# A nanobody against the odorant binding protein OBP17

The surface that this nanobody covered on OBP17, an odorant binding protein from gall midges (Cecidomyiini), combined helices and loops, with methionine and leucine side chains lying among charged ones.

Target sequence: MNGMKGLLIFAVLLNCFNGIYSSLSVEELTQMMTSFRVQCQAQTGASDDLIDGINVGQFPRDQNLMCYINCLLTMMRMIRKGKFNSELAVKNINMFLPEFMREEWLRGVAACKDHGEDIVDQCERIYSKIECFSRNNEHFIFP

Starting nanobody: EVQLVESGGGLVQAGGSLRLSCVASGITEDNPMMAWYRQPPGNERDWVATIVGDLTFYADSVKGRFTVSRDNAKNTLYLQMNSLEPEDTATYYCWDFEDDIWGQGTLVTVSS

Backbone model:
């Protein structure tokens, strides 16, 4: 077991050569996402039960929950002028996510970036993309 | 359009302190994600610190010595640099994430 951890650390170091941005540790990412959850819950009134349900595939059409998700993506700097921006999302993933999570998350963005574009309400439009993303990411976690 | 202007660089002795400023204009977003980078002479540009919302993150080489902060009323990003070492000698750049805009840089020289 400990030899396998050493090999994983070595492999991670080899993948760090692309160079312009530093990735956050899992602990730092958790702290960032927890802070954003507190702020977005205060702004939207989304309940803990509804937010936690997203991580087990529950996507009810609750306006507070939908706008909570929109707030979260705004805090993550993935929304510009009221619209999801896939280039900013890719930048954000590469800057903040640990290396072992990036490939799956980037595939999810590519699969879902154009989903729901005919939906008029911004919160609902963003929410539909995240539902799509959750079905295209086996390790989907949102705070 | 976004414009960034760094200032506050100069010559300082090792162990000293310096505060850099980055004045931003044309920013339309609340709490833009911004960062400090540095380019040592003859080397590539390295990440130093990032501010996103109320959160700050630092490169390991500067943790505990440097502090990034923001004054929203002045549209100004700061980098407080303490316990400076000769290895901190570099041109320091301010960067805006959303528009991928850099300032012109401010030179910091730390003498031994």

Residues are numbered sequentially along each chain, without an antibody numbering scheme. In the starting model, the binder's CDR2 lay against the target's Leu24, Glu28, Met32 and Ser35, while CDR3 met Arg77, Arg80, Leu88, Lys91 and Met95. All structures and outcomes here were computed rather than measured. Each variant was made from, and compared with, the best design so far, called the baseline.

## D99R

The binder's Asp99, in CDR3, formed a salt bridge with the target's Arg80. Swapping it for arginine was predicted to destabilize the complex. The variant could not be placed reliably on the target, but facing one positive charge with another probably turned attraction into repulsion.

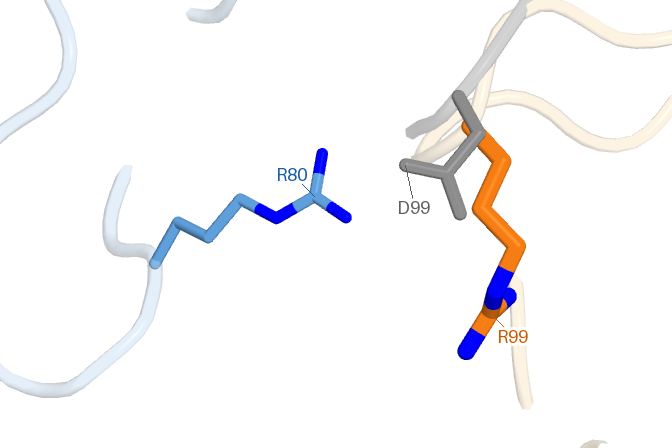
D99R overlaid on the earlier pose beside the target's Arg80, with the old side chain gray, the new one orange and target residues blue. Only one of the repeated predictions is pictured each time, with dashes for its possible hydrogen bonds; some don't hold up in repeat predictions, and the text doesn't count them.

## E98W

Next door, the binder's Glu98 lay against the target's Arg77 and Leu88 and paired with the charge of Arg77. Tryptophan here brought a large predicted loss. No trustworthy binding geometry emerged, so the forfeited salt bridge is only a possible cause.

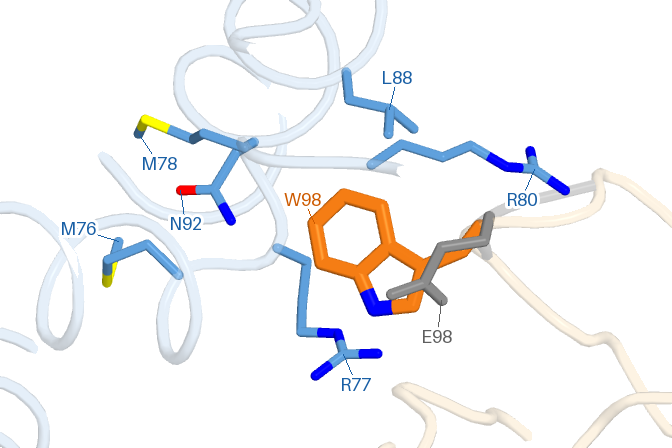
E98W overlaid on the earlier pose, near the target's Arg77, Arg80 and Leu88.

## F57W

In CDR2, the binder's Phe57 rested on the target's Leu24, Glu28 and Met32. Enlarging it to tryptophan was computed to be strongly unfavorable. The model left the binder's position uncertain; the double ring may have been too bulky for this spot.

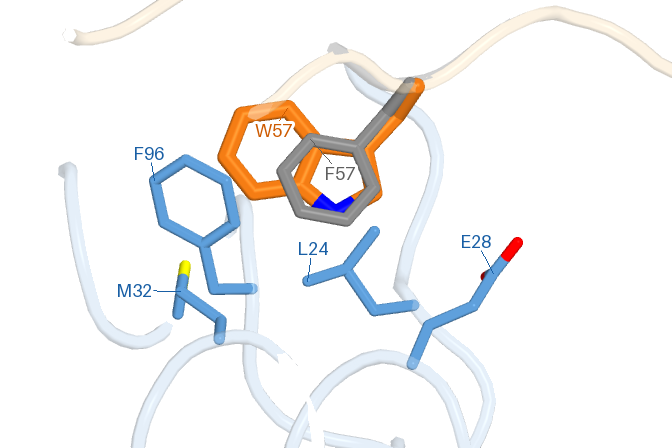
F57W overlaid on the earlier pose, near the target's Leu24, Glu28 and Met32.

## V52W

The binder's Val52, also in CDR2, only grazed the target's Met32, Phe36 and Met75. With tryptophan in its place, the variant outperformed the baseline in silico.

The new ring packed against the target's Met32, Phe36, Met76, Arg77, Asn92 and Phe96 and hydrogen-bonded to the backbone of Met75. Filling this largely hydrophobic space apparently outweighed losses elsewhere, including a salt bridge from the binder's Lys63 to the target's Glu28. V52W was carried forward.

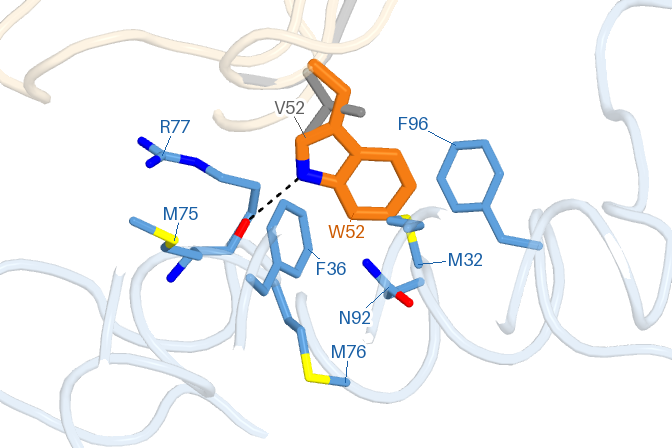
V52W among the target's Met32, Phe36, Met75, Met76, Arg77, Asn92 and Phe96.

## F97Y

In the new baseline, the binder's Phe97 in CDR3 touched the target's Arg77, Leu88, Lys91, Asn92, Met95 and Phe96, with a backbone hydrogen bond to Lys91. Adding a hydroxyl to make tyrosine was computed to be unfavorable.

Tyr97 gained a hydrogen bond to the target's Asn92 but no longer packed on Phe96, and neither did the binder's Met33. The polar bond probably did not repay the lost hydrophobic contact.

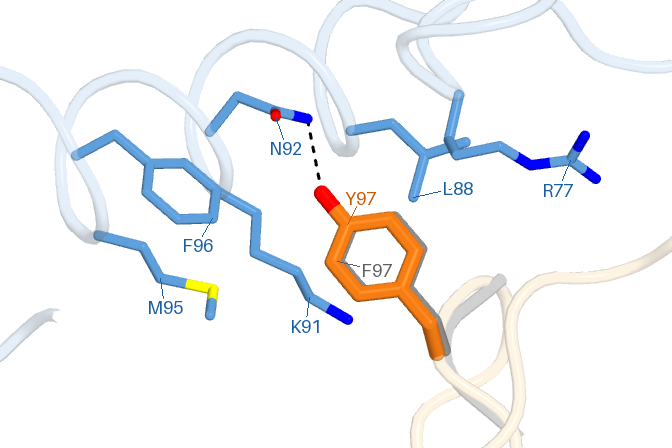
F97Y with the target's Lys91, Asn92, Met95 and Phe96.

## D99I

Isoleucine replaced the binder's Asp99, still the salt-bridge partner of the target's Arg80. The predicted loss was large. Ile99 found no lasting contact, and although the binder's Glu98 took over pairing with Arg80, that did not compensate. Together with D99R, this suggested that the negative charge at position 99 mattered.

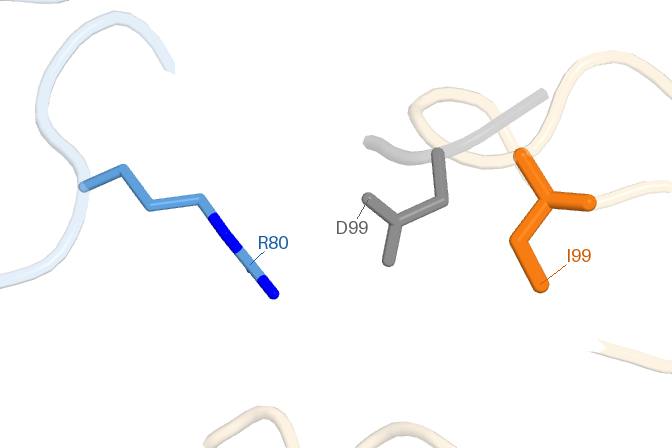
D99I beside the target's Arg80.

## E98W on the V52W baseline

The binder's Glu98, now packed and salt-bridged against the target's Arg77, was changed to tryptophan. Predicted stability was essentially unchanged, and the baseline stayed.

Trp98 lay against the target's Arg77, Arg80 and Leu88 and made a backbone hydrogen bond to Arg80, while the binder's Asn31 and Pro32 gained backbone hydrogen bonds to Arg77. These may have offset the missing charge. The same edit had fared far worse in the starting design, so its effect depended on context.

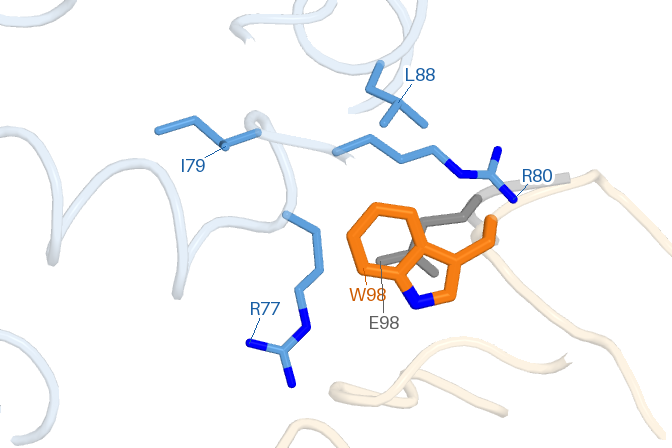
E98W with the target's Arg77, Ile79, Arg80 and Leu88.

## E98S on the V52W baseline

Serine was then tried in place of the binder's Glu98 and its salt bridge to the target's Arg77. This variant underperformed by a wide margin in silico. Ser98 scarcely reached the target's Arg77, Arg80 and Leu88, and seemingly offered neither glutamate's charge nor tryptophan's packing surface.

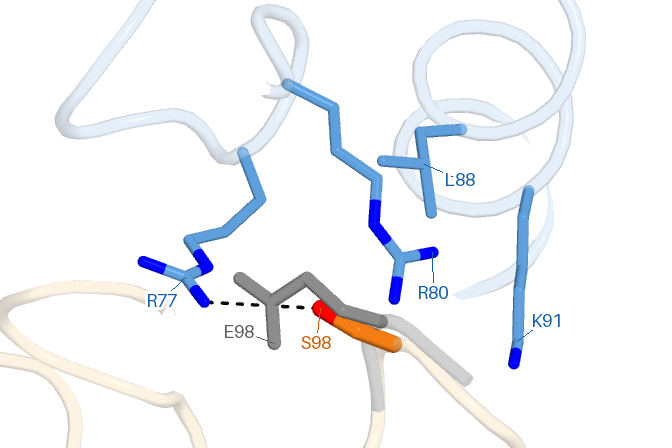
E98S near the target's Arg77, Arg80 and Leu88.

## A35L

The binder's Ala35, in CDR1, had no consistent contact with the target. Lengthening it to leucine was predicted to stabilize the complex.

Leu35 reached the target's Phe96, and the binder's Glu98 regained contact with the target's Leu88. The longer nonpolar side chain probably closed a gap beside the aromatic ring. A35L joined V52W in the baseline.

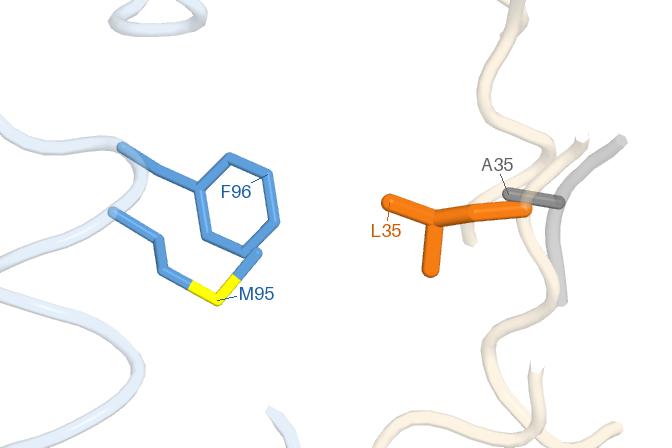
A35L beside the target's Met95 and Phe96.

## F97L

Leucine replaced the binder's Phe97, whose contacts ran from the target's Arg77 and Leu88 to Lys91, Asn92, Met95 and Phe96. The result was a predicted loss.

Leu97 kept the target's Lys91, Met95 and Phe96 but gave up the others, along with the backbone hydrogen bond to Lys91. Hydrophobicity alone seemed insufficient without the ring's broad, flat surface.

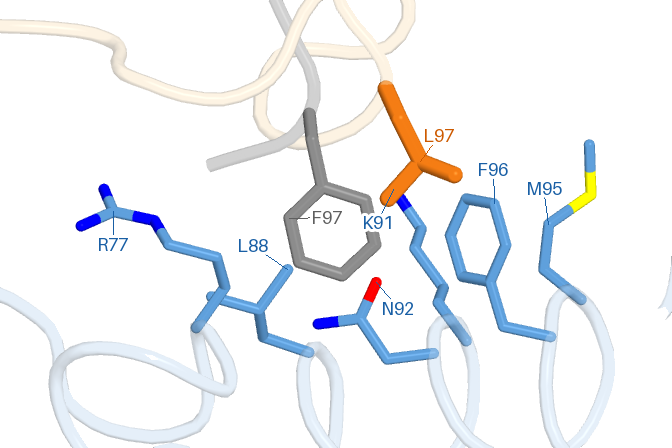
F97L with the target's Arg77, Leu88, Lys91, Asn92, Met95 and Phe96.

## W52Y

The binder's Trp52, which spanned the target's Met32, Phe36, Met76, Arg77, Asn92 and Phe96 and bonded to the Met75 backbone, became tyrosine. This was predicted to destabilize the complex severely.

Tyr52 hydrogen-bonded to the backbones of both Met75 and Met76 on the target, yet missed Asn92 and Phe96. The binder's Leu35 also lost the target's Phe96. As with valine, the smaller side chain probably left the site underfilled.

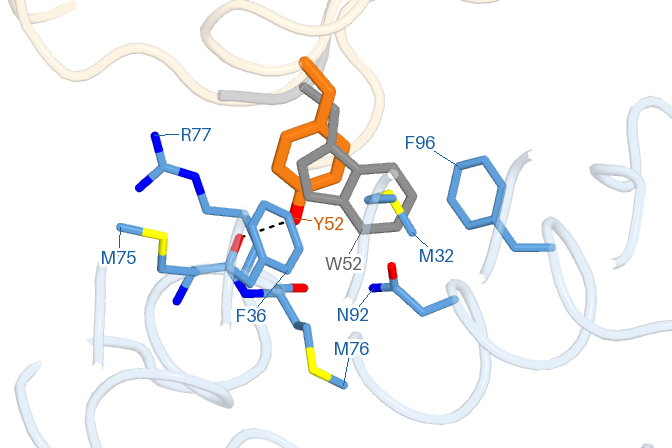
W52Y among the target's Met32, Phe36, Met75, Met76, Asn92 and Phe96.

## E98S on the V52W/A35L baseline

Here the binder's Glu98 packed on the target's Arg77 and Leu88, salt-bridged Arg77 and made a backbone hydrogen bond to Arg80. Changing it to serine was computed to be unfavorable.

Ser98 kept the backbone bond and hydrogen-bonded to the target's Arg77, but the packing disappeared. A short, neutral side chain was likely only a partial substitute for the longer, charged one.

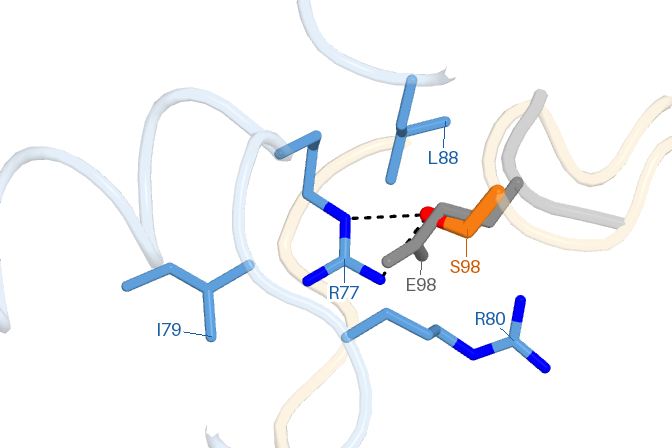
E98S with the target's Arg77, Ile79, Arg80 and Leu88.

## L55F

The binder's Leu55, in CDR2, sat against the target's Met32 and Ser35. A phenylalanine variant performed about as well as the baseline in silico and was not kept. Phe55 held both contacts and added the target's Gln31, suggesting that this position tolerated extra bulk without profiting from it.

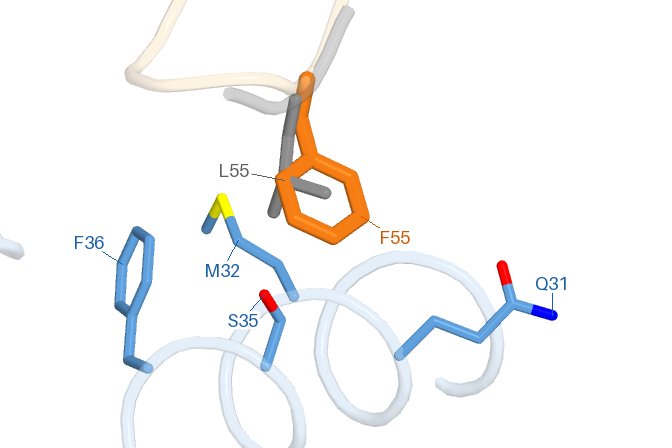
L55F beside the target's Gln31, Met32, Ser35 and Phe36.

## M33L

In CDR1, the binder's Met33 touched the target's Arg77 and Phe96. Exchanging it for leucine gave a predicted gain.

Leu33 touched the same residues, so its own contacts did not explain the result. Nearby, the binder's Pro32 settled against the target's Arg77 and the binder's Glu98 added a salt bridge to Arg80, while some other packing on Arg77 and Leu88 was lost. The less flexible leucine may have favored this rearrangement. M33L entered the baseline.

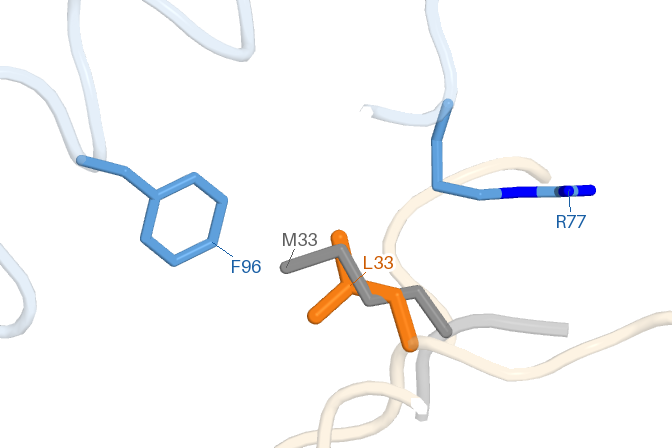
M33L with the target's Arg77 and Phe96.

## F57E

Glutamate replaced the binder's Phe57, which by now rested on the target's Leu24 and Glu28. The edit was computed to be highly unfavorable. Glu57 lost the Leu24 contact and sat close to Glu28, probably trading hydrophobic packing for repulsion between like charges.

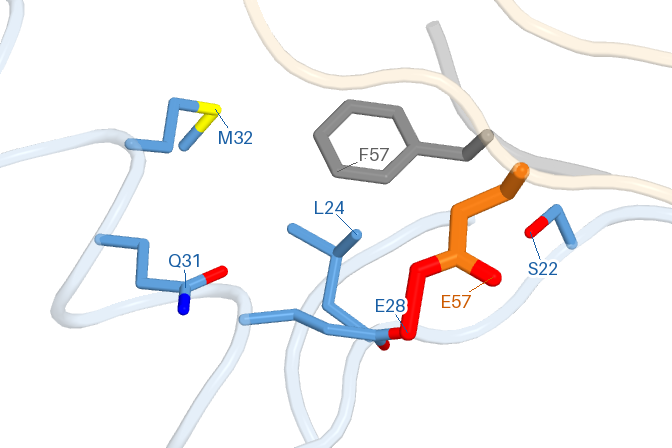
F57E near the target's Leu24, Glu28 and Met32.

## L35F

The binder's Leu35, lying against the target's Phe96, was enlarged to phenylalanine. This variant underperformed the baseline in silico.

Phe35 reached the target's Met95 as well as Phe96, but the binder's Phe97 lost its own contact with Phe96. The ring may have crowded its neighbor, in a gap too large for alanine and better matched by leucine.

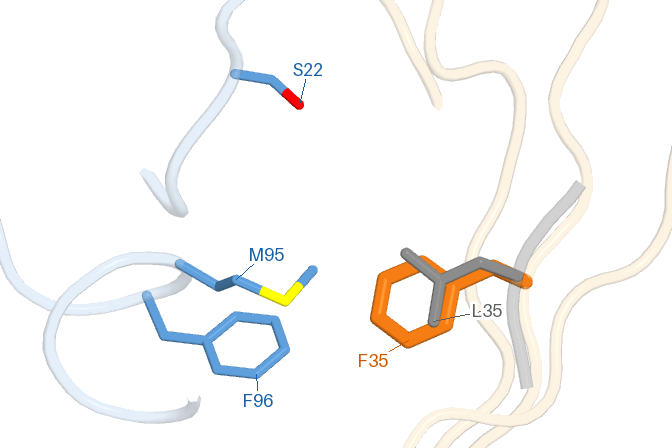
L35F beside the target's Met95 and Phe96.

## E98W on the V52W/A35L/M33L baseline

The binder's Glu98 now salt-bridged both Arg77 and Arg80 of the target, made a backbone hydrogen bond to Arg80 and packed on Leu88. Introducing tryptophan was predicted to destabilize the complex greatly.

Trp98 packed on the target's Met76, Arg77 and Leu88 and hydrogen-bonded to Lys91 and Asn92, while the binder's Glu29 paired with Arg80. These contacts apparently could not replace glutamate's hold on both arginines. Across the backgrounds tried, tryptophan at best matched glutamate.

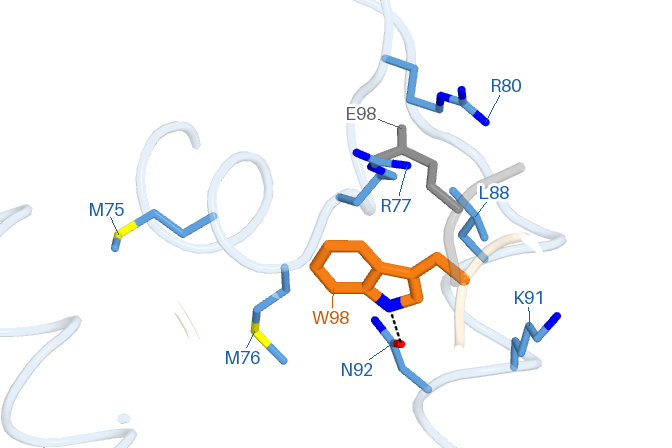
E98W with the target's Met76, Arg77, Arg80, Leu88, Lys91 and Asn92.

## The overall best design

The best design carried M33L, A35L and V52W. It far outperformed the starting nanobody in silico, and its interface was predicted with confidence.

Final nanobody: EVQLVESGGGLVQAGGSLRLSCVASGITEDNPLMLWYRQPPGNERDWVATIWGDLTFYADSVKGRFTVSRDNAKNTLYLQMNSLEPEDTATYYCWDFEDDIWGQGTLVTVSS

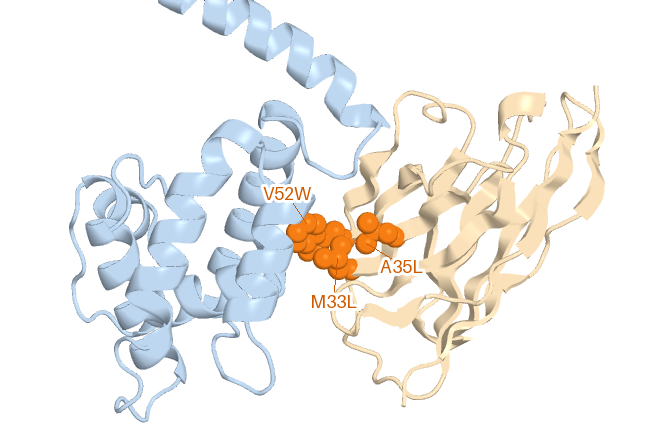
The final complex, with the target pale blue, the binder pale orange and side chains that differ from the start as orange spheres.

## What this target wants from a binder

The predictions favored close hydrophobic packing around the target's Phe96, supplied by the binder's Leu33, Leu35, Trp52 and Phe97. Tryptophan at position 52 also covered the target's Met32, Phe36 and Met76 and bonded to the Met75 backbone. Beside this core, they favored the binder's acidic Glu98 and Asp99 against the target's Arg77 and Arg80. Phenylalanine suited binder position 57, over the target's Leu24, while position 55 accepted leucine or phenylalanine.

The predictions argued against removing either acid, placing a negative charge beside the target's Glu28, shrinking binder positions 52 or 97, and oversizing positions 35 or 57. Tyrosine at 52 or 97 was also disfavored, as its extra hydrogen bonding came with lost packing on the target's Phe96.